A tyrosine on one of the helices of ADP-ribosylation factor-like 5A, a small GTPase, marked the site covered by this two-helix, 76-residue minibinder. Every structure and every effect on binding described here came from computer prediction, not from laboratory measurement.

Target sequence: MGIIFTKLWRLFNHQEHKVIIVGLDNAGKTTILYQFSMNEVVHTSPTIGSNVEEIVVNNTHFLMWDIGGQESLRSSWNTYYTNTEFVIVVVDSTDRERISVTREELYRMLAHEDLKKAGLLIFANKQDVKGCLTVAEISQSLQLTSVKDHQWHIQACCALTGEGLCQGLEWMMSRLRVR

Starting binder: DERIEEEIEELEEYIEQLRRMLIELRREYRRLRAEGIGKDSPEVREIIREIEEVFDEYRKVHKKLKKAMKRAAARA

The binder's second helix lay across that tyrosine, target Y34, and reached target L160, while its first helix met target M38, T161 and E163. At each step a script made replacements in the best design so far, called the reference. Replacements always refer to the binder.

The first step was K39R/K66G. K39, in the loop between the helices, grazed target E163, while K66, on the second helix, lay against target T44 and formed a salt bridge with target E53. Of the reference and the variant, neither was predicted to be the better binder, so the reference stayed. R39 formed a salt bridge with E163, and G66 only brushed target P46. One ion pair may have made up for the other.

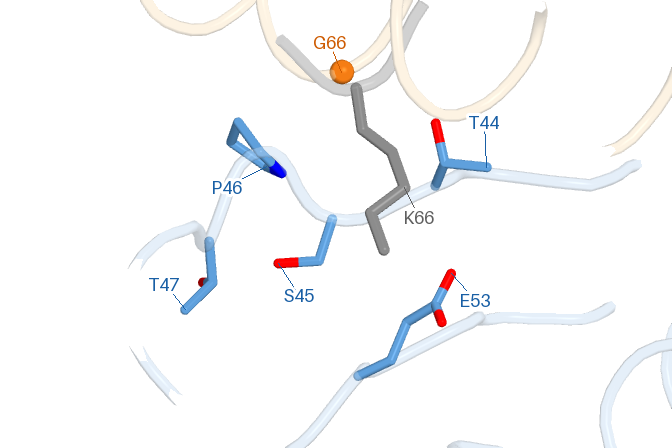
K66G near target T44, P46 and E53, with the old side chain gray, the new one orange and target residues blue. Each close-up shows one of several predicted models, with close polar atoms joined by dashes; some don't hold up in repeat predictions, and the text doesn't count them.

Next came R19K/K39F/F55W. On the first helix, R19 touched target M38 and hydrogen-bonded to the backbone of target E40. K39 grazed target E163, and F55, on the second helix, rested against target T31, Y34, Q35 and L160. As a result of these replacements, predicted affinity increased, and the variant became the reference. W55 kept those neighbours, added M38 and hydrogen-bonded to the L160 backbone, plausibly through the ring NH that phenylalanine lacks. K19 bonded to the M38 backbone, and F39 and binder R45 engaged target D128, so the credit could not go to tryptophan alone.

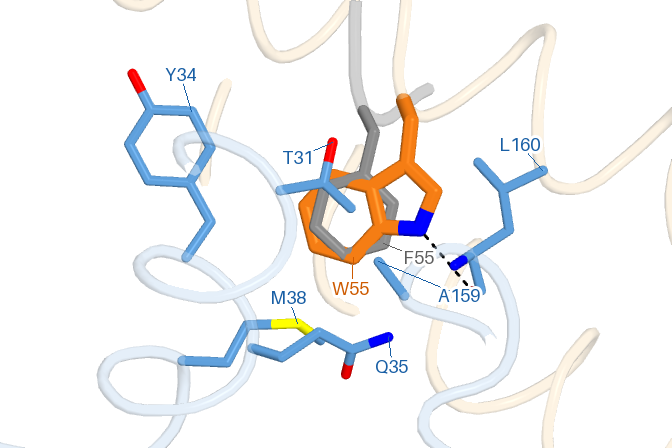
F55W among target T31, Y34, Q35, M38, A159 and L160.

In I23R/R59I, the first-helix I23 had made only slight contact with target M38, and the second-helix R59 had touched target T30 and hydrogen-bonded to target T31. Where this pair was introduced, modelled affinity climbed, and both replacements were carried forward. R23 hydrogen-bonded to target N39, and I59 settled against target T30 and Y34. A compact hydrocarbon may have suited the aromatic ring better than a charged group did, though the new bond at 23 could also have contributed.

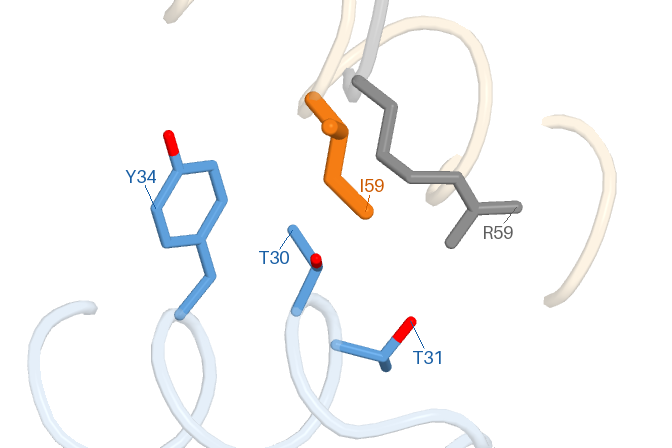
R59I beside target T30, T31 and Y34.

I51Y/E52R changed adjacent second-helix residues that both leaned on target L160. Of the two designs, the reference was by far the better predicted binder. The variant could not be placed reliably on the target, leaving no contacts to interpret. Larger side chains may have crowded L160, or the charge reversal at 52 may have been unfavorable.

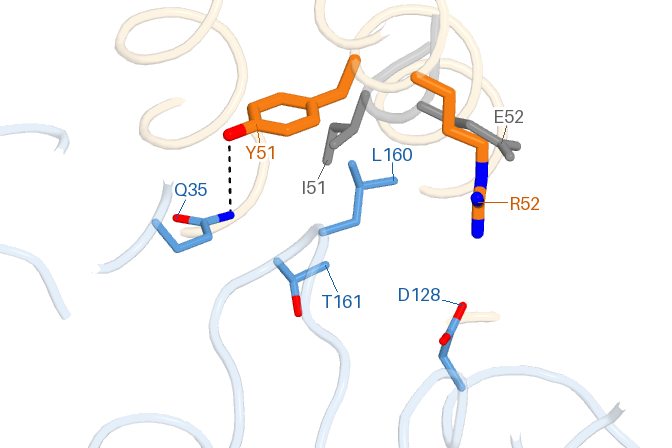
I51Y/E52R with target Q35, D128, L160 and T161.

The following step was K19E/L22I/I48L. K19 and L22, on the first helix, both touched target M38, with K19 also bonding to its backbone, and I48, on the second, lay against target D128. Computed affinity decreased as a result, and the variant was dropped. All three new residues kept the same neighbours, but E19 lost the hydrogen bond. Glutamate cannot donate one to a backbone carbonyl, which may explain the decline despite a new salt bridge between binder D40 and target K130.

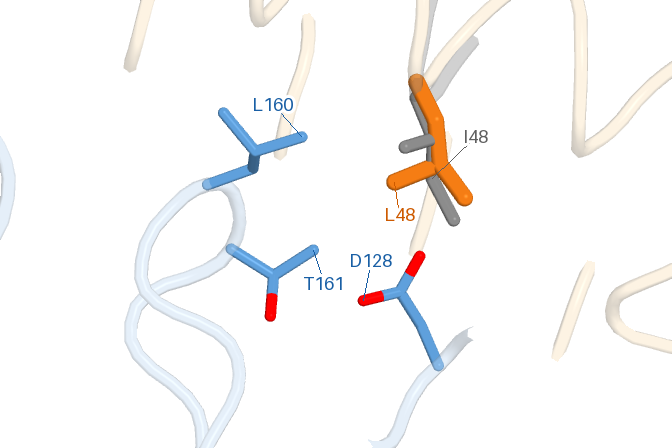
I48L near target D128, L160 and T161.

R23T/Y29H altered the first helix, where R23 bonded to target N39, and Y29 lay over target T161 and E163 while hydrogen-bonding to the latter. With these replacements, predicted affinity slipped, and the reference stood. T23 made no lasting contact, H29 kept only T161, and binder I48 left target D128. Both new side chains were probably too short to reach the former polar partners.

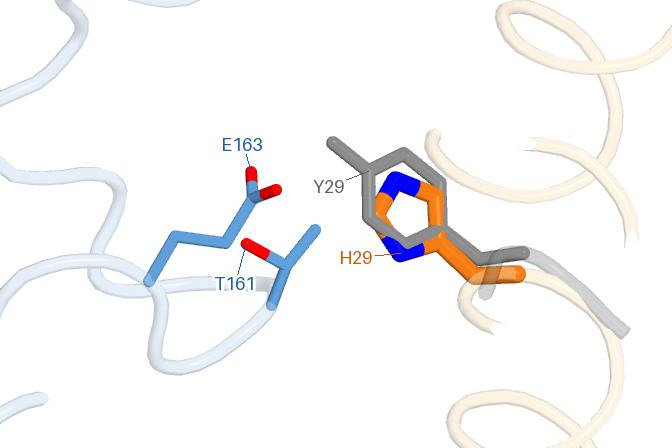
Y29H beside target T161 and E163.

R45I/I59V/K63N lay wholly on the second helix. R45 held target D128 by a salt bridge and a backbone hydrogen bond, I59 touched target T30 and Y34, and K63 had no regular partner. The reference was the better binder in the prediction, by a wide margin. None of the new residues held a contact, and binder W55 lost its bond to target L160. Removing the charge at 45 and shortening 59 probably loosened the helix at separate points.

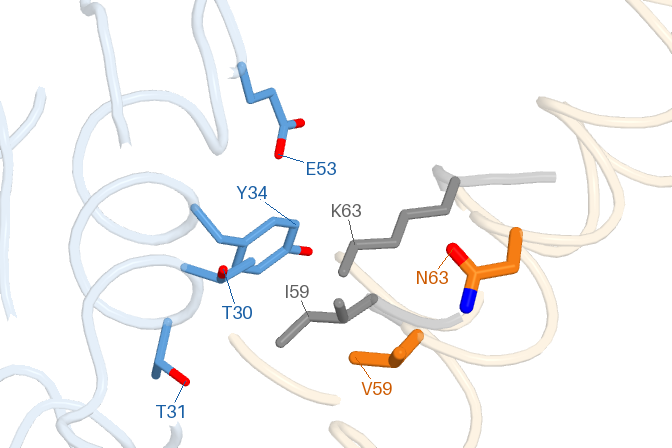
I59V/K63N with target T30, T31, Y34 and E53.

Y29T/F39V replaced the tyrosine bonded to target E163 and the loop phenylalanine resting on target D128. As a result, expected affinity fell steeply, and neither replacement was kept. T29 no longer engaged the target, V39 only skimmed D128, and binder I48 lost that residue too. The small branched side chains apparently could not span the gaps the rings had filled.

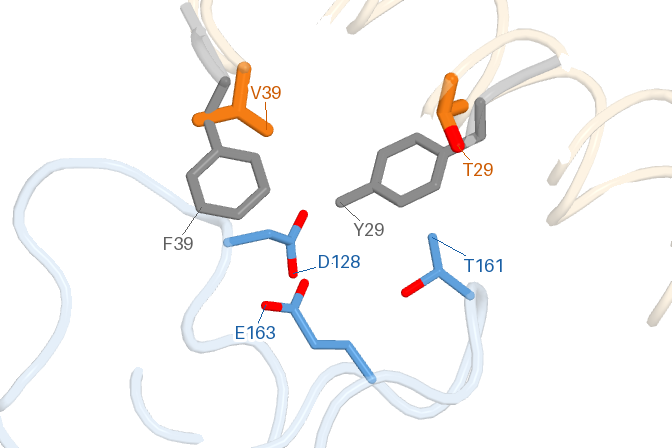
Y29T/F39V with target D128, T161 and E163.

Y29F/F39L/D40L changed the same two positions, with their contacts to target T161, E163 and D128, along with the loop residue D40, which grazed target K130. Where these were made, modelled affinity dropped sharply, leaving the reference in place. F29 still covered T161 and E163, L39 touched D128, and L40 touched K130. However, F29 had no hydroxyl to bond with E163, and binder K19 and I48 also lost interactions. Greasy side chains were perhaps a poor match for this charged patch.

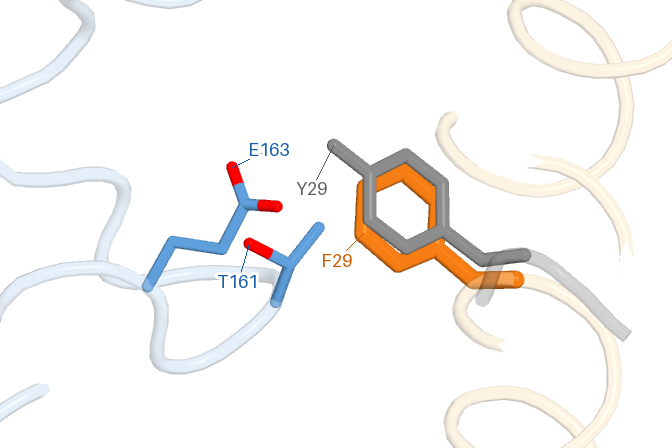
Y29F beside target T161 and E163.

Y29R/I48L/K70L involved Y29 on target T161 and E163, I48 on target D128, and K70, late in the second helix, which brushed target P46 and T47. Of the two designs, the reference was predicted to bind much better. R29 only grazed T161 and did not pair with E163, despite its opposite charge. L48 made faint contacts, L70 held none, and binder R45 let go of D128. New salt bridges from binder R33 and D40 apparently did not compensate.

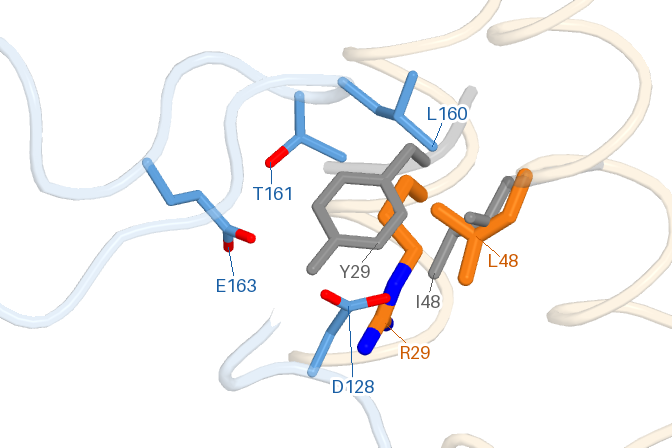
I48L/Y29R with target D128, L160, T161 and E163.

Then came R26Q/I37Y/K70R. R26, on the first helix, hydrogen-bonded to target Q35, the loop residue I37 had no partner, and K70 brushed target P46 and T47. Predicted affinity held about level as a result, so the reference was retained. Q26 bonded to the backbone of target L160 instead, R70 rested on P46, and Y37 stayed off the target. The bond to Q35 seemed replaceable.

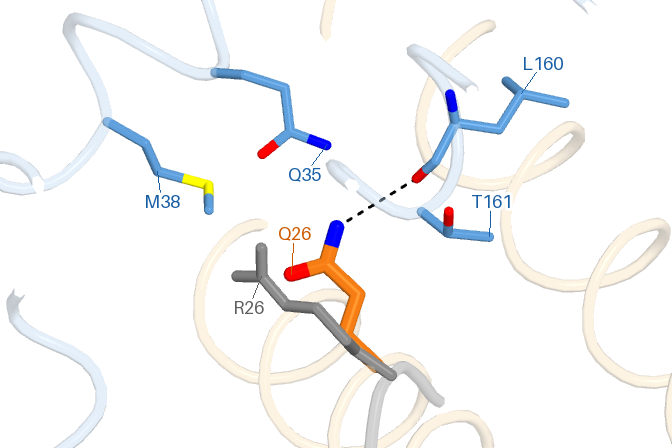
R26Q among target Q35, M38, L160 and T161.

R26L/W55T replaced the arginine bonded to target Q35 and the tryptophan lodged among target T31, Y34, Q35, M38 and L160. With this pair, computed affinity plunged, and the variant was discarded. The binder shifted position, with L26 meeting target L8 and E170, and T55 just reaching target L11. Losing the large central ring was the likelier cause, although the two replacements were not separated.

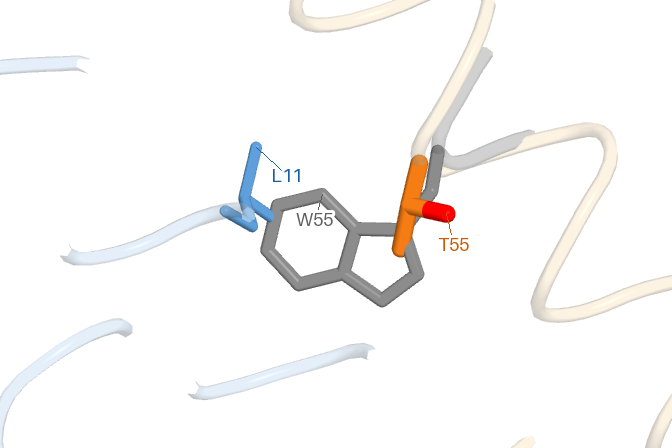
W55T near target L11, with the old binder laid onto the new pose.

R26T/Y58F again changed the partner of target Q35, together with the second-helix tyrosine lying against target Y34. Neither design emerged as the better predicted binder, and the reference remained. T26 only grazed target M1 and T161, while F58 kept the contact with Y34. This suggested that position 58 worked through its ring and that a hydrogen bond from 26 was optional.

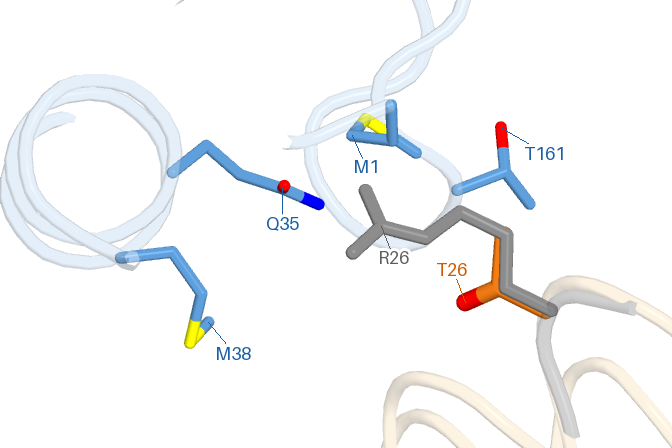
R26T with target M1, Q35, M38 and T161.

In F39N/K63R, F39 had rested on target D128, and K63 had lacked a steady partner. As a result of the pair, predicted affinity increased, and the variant became the reference. Binder N39 kept the contact with D128, and R63 formed a salt bridge with target E53. Arginine's broad charged tip may have reached that acid more readily, and a polar amide may have suited D128 better than a ring.

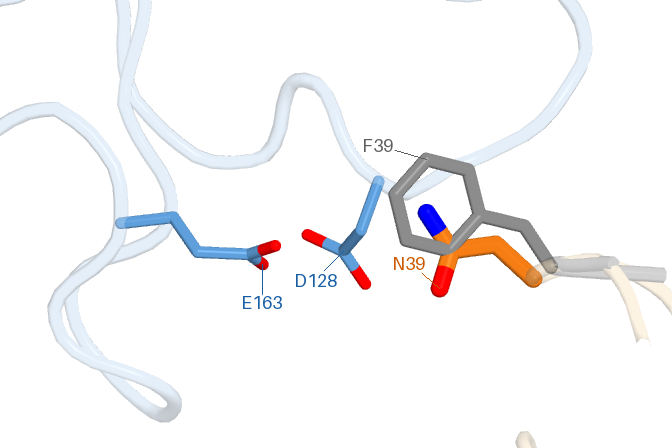
F39N near target D128 and E163.

K19R/R45A changed the lysine bonded to the backbone of target M38 and the arginine paired with target D128. Where these were made, expected affinity slipped, and the reference was kept. R19 reproduced the lysine's contacts, but A45 had none, and binder N39 also lost D128. The missing salt bridge was the more probable cause.

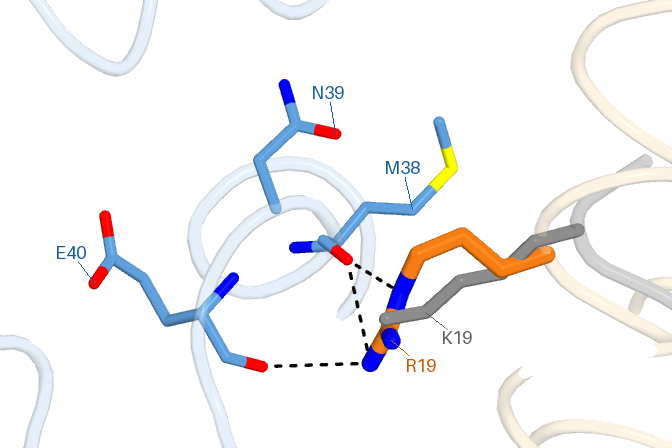
K19R beside target M38, N39 and E40.

The best design overall carried R19K/I23R/K39N/F55W/R59I/K63R. It had a confidently modelled interface and was predicted to bind far better than the starting design.

Final binder: DERIEEEIEELEEYIEQLKRMLRELRREYRRLRAEGIGNDSPEVREIIREIEEVWDEYIKVHRKLKKAMKRAAARA

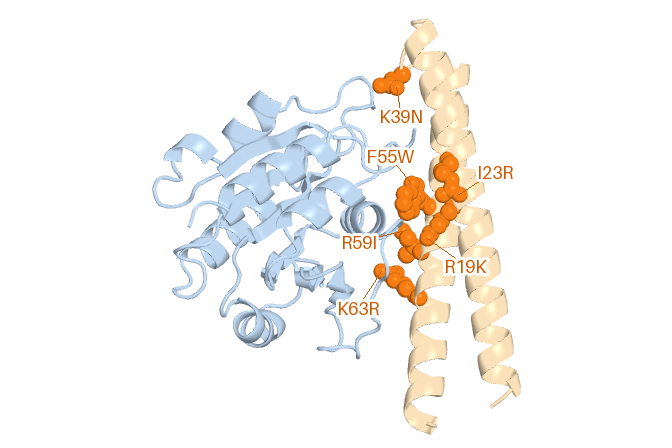
The final complex, with the target pale blue, the binder pale orange and side chains that differ from the start as orange spheres.

The predictions favored a nonpolar center with polar contacts around it, though every step combined replacements, so each preference was an inference. At the center, they favored tryptophan at binder 55 between target Y34, M38 and L160, an aromatic ring at 58 and isoleucine at 59 against Y34, and the original I51 and E52 on L160. Around it, they favored tyrosine at binder 29 for target T161 and E163, arginine at 45 with I48 and N39 for target D128, arginine at 63 for target E53, and a hydrogen-bond donor at 19 for the M38 backbone. Arginine at 23 came with a predicted gain, but its bond to target N39 was not among the final contacts. Position 26 tolerated glutamine and threonine.

The changes to avoid were those that accompanied weaker predicted binding: shrinking 55 or 59, enlarging 51 and 52 together, removing the charge at 45, placing an acid at 19 or leucine at 48, and any of the substitutes tried for Y29.